Interviewer: The target is a GNAT family acetyltransferase from Lachnospiraceae: MITDHNLPLNYIKKENLTGSYQGMRFMFTKEEEGLLVYIWPEPYCFEKTEDAKKTAKLFDFSEEGKLAAIDWMNEQYQARKSEWQSAVDY

The starting antibody Fv is: VH: EVQLVESGGGLVQPGGSLRLSCAASGFTLNDYQIHWVRQAPGKGLEWVAKISVYEGKTYYADSVKGRFTISADTSKNTAYLQMNSLRAEDTAVYYCSRSDEFNDASGMDYWGQGTLVTVSS VL: DIQMTQSPSSLSASVGDRVTITCRASQDIQIFLAWYQQKPGKAPKLLIYSAKALQSGVPSRFSGSRSGTDFTLTISSLQPEDFATYYCQQSGSLRSVTFGQGTKVEIK

The two are predicted to dock like this:
Amino acid sequence: MITDHNLPLNYIKKENLTGSYQGMRFMFTKEEEGLLVYIWPEPYCFEKTEDAKKTAKLFDFSEEGKLAAIDWMNEQYQARKSEWQSAVDY
Amino acid sequence: EVQLVESGGGLVQPGGSLRLSCAASGFTLNDYQIHWVRQAPGKGLEWVAKISVYEGKTYYADSVKGRFTISADTSKNTAYLQMNSLRAEDTAVYYCSRSDEFNDASGMDYWGQGTLVTVSS
Amino acid sequence: DIQMTQSPSSLSASVGDRVTITCRASQDIQIFLAWYQQKPGKAPKLLIYSAKALQSGVPSRFSGSRSGTDFTLTISSLQPEDFATYYCQQSGSLRSVTFGQGTKVEIK
């Protein structure tokens, strides 16, 4: 599961933060005082992935919003697990 | 089988109140945000309010803030729009619609047929 | 608030024409743009979400594109049933949703 380890808001304030978890790619970005999080399946980077494959949600730019984003990412991972596992097996 | 049905529209005098209902079927309100969107006669679409039951949050357009209240009753799978201090410019067809709670990019995939609110003397 | 400037406000075209409608957002909204079709007396119908994604059941002659804050709906070959008003809609803000002013498409 994804945890809040190494997801500092001070970094996200200035730079996009990308990562992956077992076939699910993700990106944290700051937008207009909000925390925007994208998820999409491997293997391509954000720019090469079709927009139709991206799921996105906005959260408050705060520690509470970051925790809500992580909960959302973990829920989406479990709910769509076959989608992410198929990408890993690629 | 997804359905949204609005009710509660009618004729009301300026300063009056109305309560609209949006009865949902085929999905649970916990998985979707419910929006109210209005359209004045011969005019475009104007977003009014939304509720996220999952987050427990409500949001309003500036034009209705302080006068309108969106709410939901999950036991009835129904959202409501309480409209107070009505003005002539609130005259419109009021639609309810849904959007995916877990994907803000998904758009409003289902809409009701609308209910007419007329505010006039 | 994020403003959506939609153009043109109306157009007339013949069956088979390529039709292009544009929306400009007042600030970056990423992929948070949807397109709707509305026929007289009916509720809006979702055509495109996430800027470019075609909604299920929508004919493939409809497509969306994005260049920065400029978004385009294209109908590659206009059909008689495409007579309608088209709206763009942004959801790139936590606090609000905004529609464009609409584009009325008239079939010659």

Where do they meet?

Designer: CDR-H3 hydrogen-bonds to the target strand around A56, K57 and L58 and reaches W72, while the light chain covers E31, L36 and Y38. H: and L: mark the antibody chains, each numbered sequentially, and target residues have no prefix. All structures and outcomes here are computed, not measured.

Interviewer: H:N103 rests on T55 and hydrogen-bonds to the A56 backbone, and L:L94 lies against L58, F59 and D60. Is H:N103D/L:L94I a stronger or weaker binder than our template, the starting design?

Designer: Weaker, by prediction. The aspartate keeps both contacts, but the isoleucine loses D60. Either the added charge or the changed branching could be responsible.

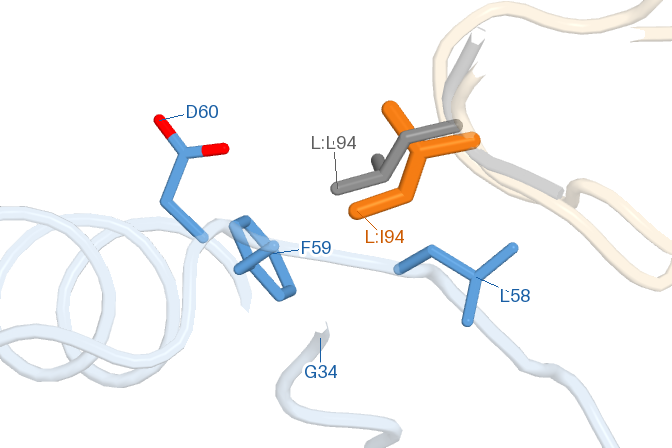
L:L94I beside target L58, F59 and D60, with the old side chain gray, the new one orange and target residues blue. Only one of the repeated predictions is pictured each time, with dashes for its possible hydrogen bonds; the text follows the consensus of the predictions, so the two can differ.

Interviewer: Take H:N103D again, with L:G92R, where the glycine grazes L58. I'm worried this might wreck binding. Should I be?

Designer: Binding is predicted to worsen. The arginine forms a salt bridge with E31, but L:L94 loses F59. Both mutants so far share H:N103D, which makes it a suspect.

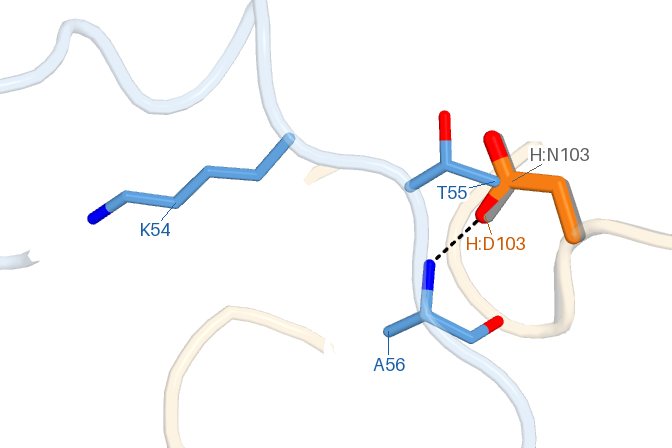
H:N103D with target K54, T55 and A56.

Interviewer: L:Q30 hydrogen-bonds to E31 and Y38 and packs against E31 and L36, while L:A51 has no steady contact. Does L:Q30L/L:A51N make the association less stable?

Designer: No, predicted stability is about the same. The leucine only brushes the glutamine's partners, and the asparagine hydrogen-bonds to D51. Loss and gain may cancel.

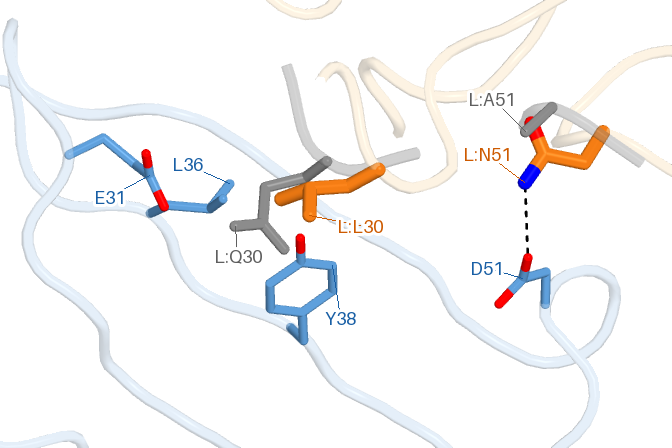
L:Q30L and L:A51N with target E31, L36, Y38 and D51.

Interviewer: H:F102 packs against W72 and Q76, and its backbone hydrogen-bonds to W72. Is H:F102I/L:G92R stronger or weaker than the template?

Designer: It is expected to be weaker. The arginine again pairs with E31. The isoleucine keeps the hydrogen bond and Q76 but stops packing on W72, which a flat aromatic ring may cover better.

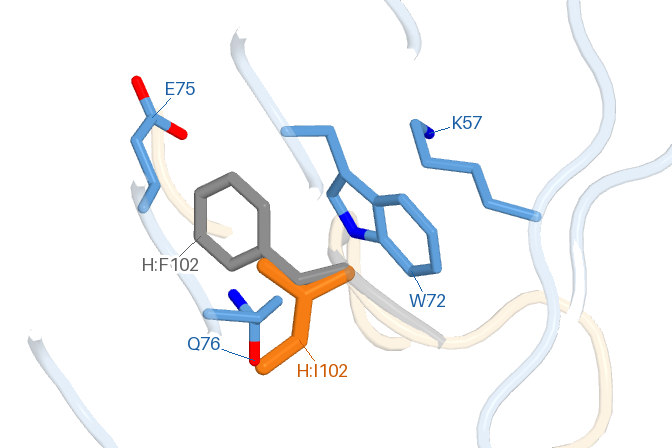
H:F102I with target K57, W72, E75 and Q76.

Interviewer: Should I worry about L:G92R alone, replacing that glycine near L58?

Designer: No, the prediction leaves binding about where it was. The E31 salt bridge forms, and L:S93 and L:L94 hydrogen-bond to E33, but H:D104 loses its salt bridge to K57. This suggests that H:N103D and H:F102I account for the losses when paired with it.

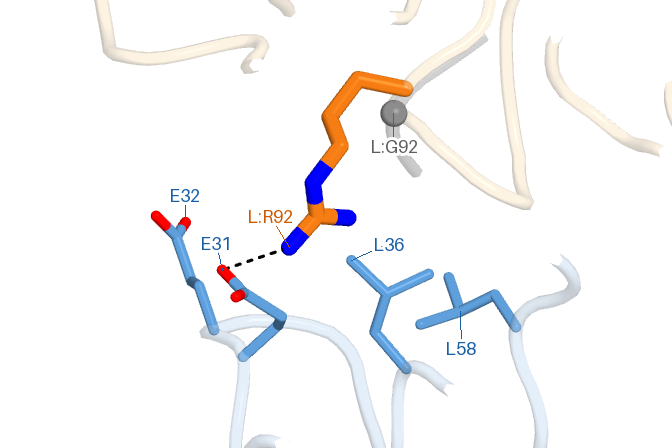
L:G92R with target E31, E32, L36 and L58.

Interviewer: Does H:N103M, at the asparagine touching T55 and A56, destabilize the association?

Designer: Yes, it is predicted to be far less stable, with no reliable binding arrangement. Methionine is longer and lacks the amide, so it probably cannot make the same bond to the strand.

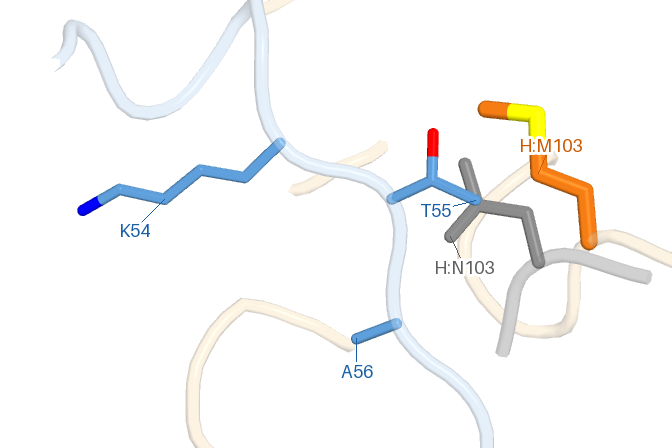
H:N103M with target K54, T55 and A56.

Interviewer: H:E55 forms a salt bridge with K57, and H:A105 just reaches A56. Is H:E55I/H:A105Y stronger or weaker?

Designer: Far weaker in the prediction, and its placement is uncertain. Losing the charge pair could do that, as could crowding by the tyrosine. This mutant cannot separate them.

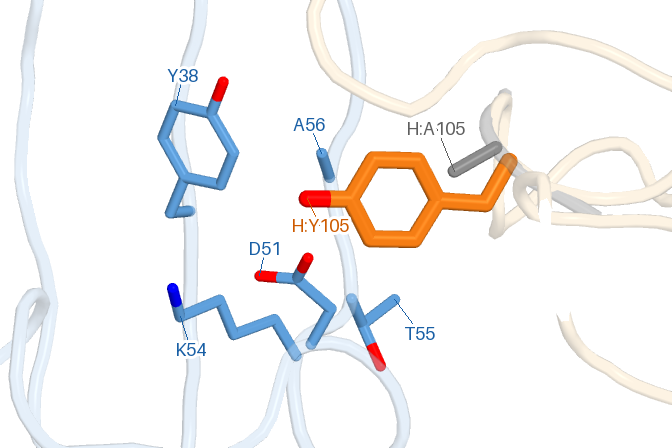
H:A105Y with target Y38, D51, K54, T55 and A56.

Interviewer: H:D104 hydrogen-bonds to the backbones of A56 and L58, and packs and pairs charges with K57. L:S50 lightly touches D51. Might H:D104I/L:S50N wreck binding?

Designer: Yes, predicted binding is much worse, and no dependable complex emerges. Isoleucine has none of the carboxylate's polar chemistry, though the larger residue at L:50 may also contribute.

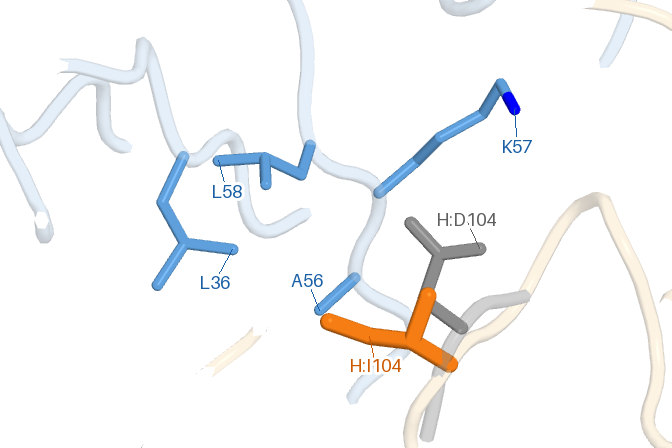
H:D104I with target L36, A56, K57 and L58.

Interviewer: H:N103S/L:S93L changes the asparagine on T55 and A56, plus a serine that skims L58. Is the association less stable?

Designer: Yes, as modelled. The new serine seems too short to keep the A56 hydrogen bond. The leucine makes only glancing contacts, and L:L94 comes off L58, so either mutation could matter.

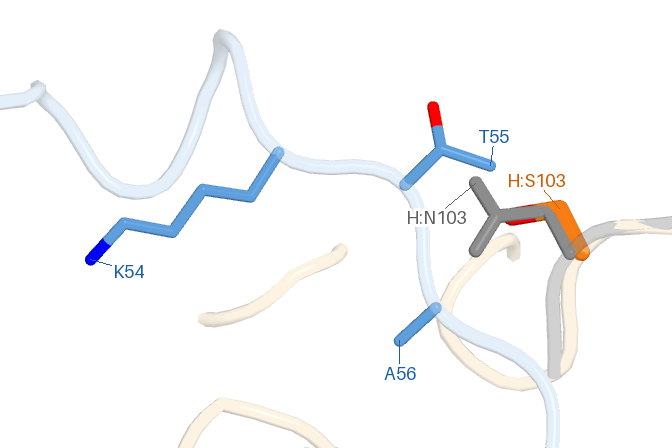
H:N103S with target K54, T55 and A56.

Interviewer: L:S50R replaces the serine at the edge of D51. Stronger or weaker?

Designer: Predicted to be far weaker, with no trustworthy pose. An arginine beside an aspartate sounds attractive, but there may be no room for it.

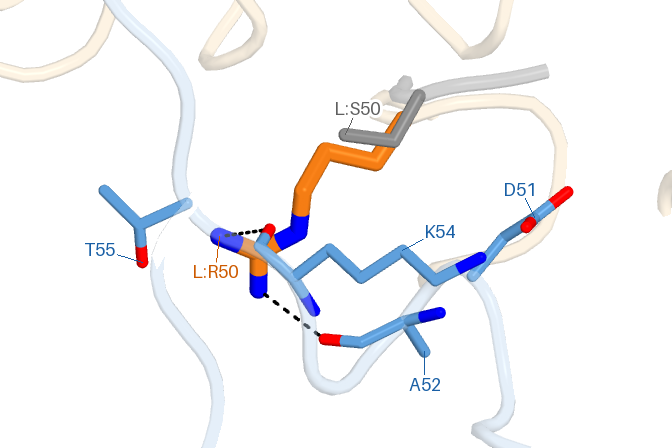
L:S50R with target D51, A52, K54 and T55.

Interviewer: Should I be concerned about H:D104L, at the aspartate that grips A56 through L58?

Designer: Yes, computed binding drops sharply, and the model cannot place the antibody with confidence. Leucine is similar in shape to aspartate, so the missing carboxylate is the likely cause.

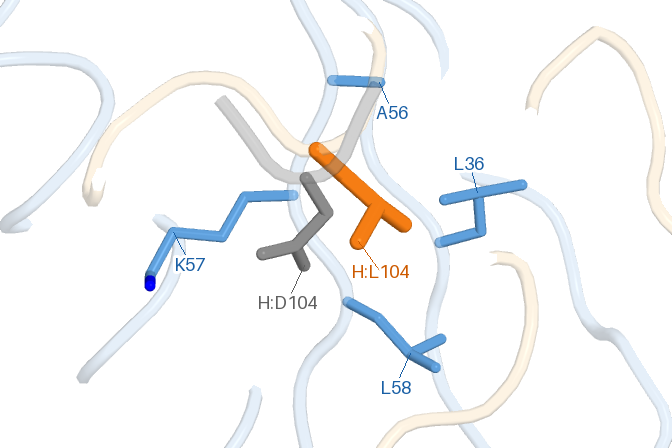
H:D104L with target L36, A56, K57 and L58.

Interviewer: Does L:S50L, at that serine next to D51, make the association less stable?

Designer: Yes, far less in the prediction, again without a settled arrangement. Charged and hydrophobic replacements both fare badly here, so I infer that size is the problem.

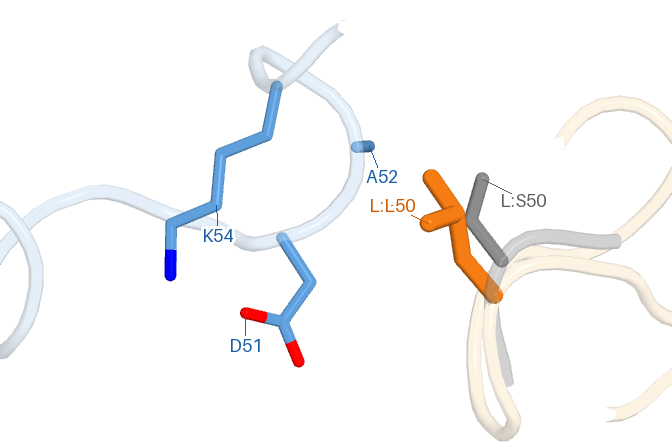
L:S50L with target D51, A52 and K54.

Interviewer: L:A51N/L:G92R changes the alanine with no steady partner and the glycine by L58. Stronger or weaker?

Designer: Far stronger, by prediction, and it becomes the template. The asparagine hydrogen-bonds to D51 and packs against it, while the arginine pairs with E31. L:I31 gains K54 and L:K52 pairs with E50, though the H:Y54–E75 hydrogen bond and H:D104–K57 salt bridge go. Each mutation appeared earlier in a neutral mutant, so holding both acidic spots together may be what helps.

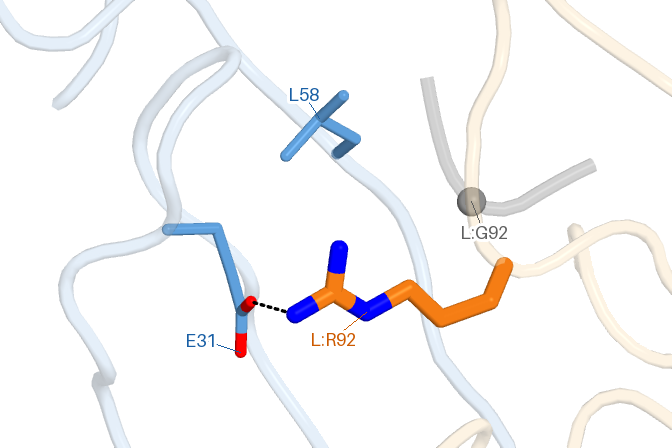
L:G92R with target E31 and L58.

Interviewer: In this template L:Q30 still hydrogen-bonds to E31 and Y38. I'm worried L:Q30L might wreck binding. Should I be?

Designer: No, it is predicted to enhance it, and we carry it forward. The leucine barely meets E31, L36 and Y38, while L:S50 gains a hydrogen bond to the D51 backbone. The local contacts don't explain the gain, though L:R92 may make the glutamine dispensable at E31.

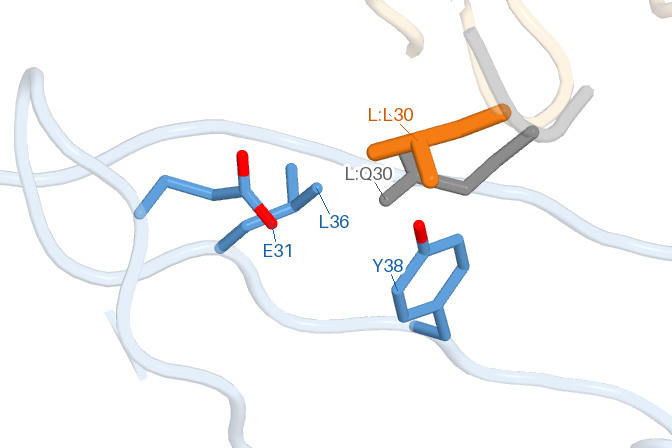
L:Q30L with target E31, L36 and Y38.

Interviewer: L:K52 has its salt bridge with E50, and L:S93 now has no steady contact. Does L:K52V/L:S93G make the association less stable?

Designer: No, predicted stability rises, so this is the new template. The valine packs against D51 and A52, the glycine sits lightly by E31 and L58, and L:R95 gains a salt bridge with E33. Closer packing or a more accommodating CDR-L3 could each be responsible.

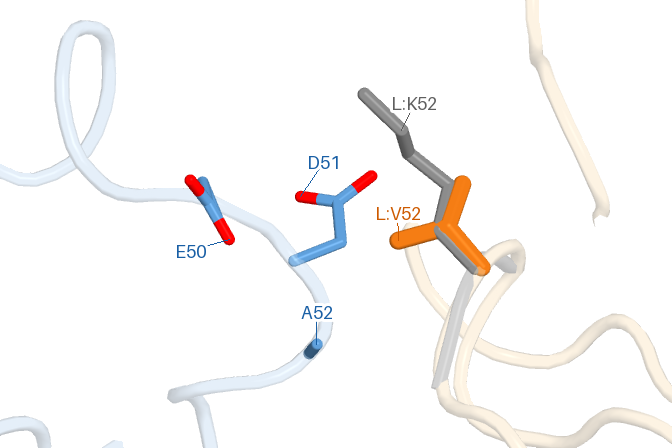
L:K52V with target E50, D51 and A52.

Interviewer: L:L94 now packs only on L58. Is L:L94W stronger or weaker?

Designer: Neither, it is predicted to be about on par, and the leucine stays. Tryptophan extends to F59 and D60, but the L:R95–E33 salt bridge is lost, perhaps offsetting that.

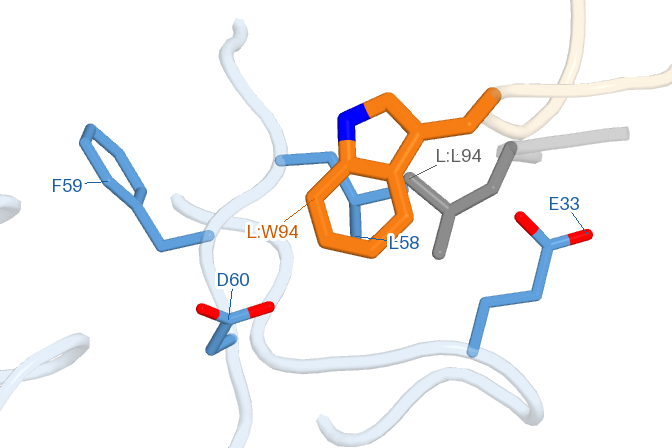
L:L94W with target E33, L58, F59 and D60.

Interviewer: Which design is best overall?

Designer: The one carrying L:Q30L/L:A51N/L:K52V/L:G92R/L:S93G, with the heavy chain unchanged. It has a confidently modelled interface and is predicted to bind far better than the start: VH: EVQLVESGGGLVQPGGSLRLSCAASGFTLNDYQIHWVRQAPGKGLEWVAKISVYEGKTYYADSVKGRFTISADTSKNTAYLQMNSLRAEDTAVYYCSRSDEFNDASGMDYWGQGTLVTVSS VL: DIQMTQSPSSLSASVGDRVTITCRASQDILIFLAWYQQKPGKAPKLLIYSNVALQSGVPSRFSGSRSGTDFTLTISSLQPEDFATYYCQQSRGLRSVTFGQGTKVEIK

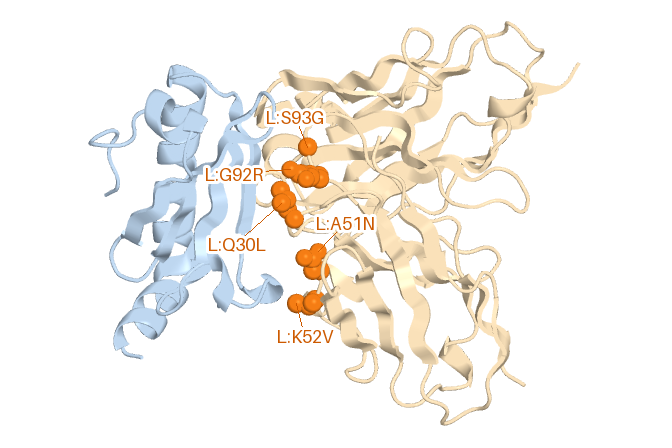
The whole final complex, with the target pale blue, the binder pale orange and side chains that differ from the start as orange spheres.

Interviewer: So what does this target want from a binder?

Designer: The predictions favor a polar grip on the T55–L58 strand, with asparagine at H:103, aspartate at H:104, and H:E55 and H:E101 pairing with K57. They favor an aromatic H:F102 against W72, and hydrophobic L:I31, L:F32 and L:L94 over Y38, L36 and L58.

The gains come from the light chain, around the target's acidic residues. L:N51 bonds to D51 with L:V52 packed alongside, while L:R92 and L:R95 pair with E31 and E33. In that setting, leucine is preferred to glutamine at L:30.

The predictions argue against enlarging L:S50, making H:D104 hydrophobic or replacing H:N103. They also caution against counting on one added salt bridge, since L:R92 helps only in combination.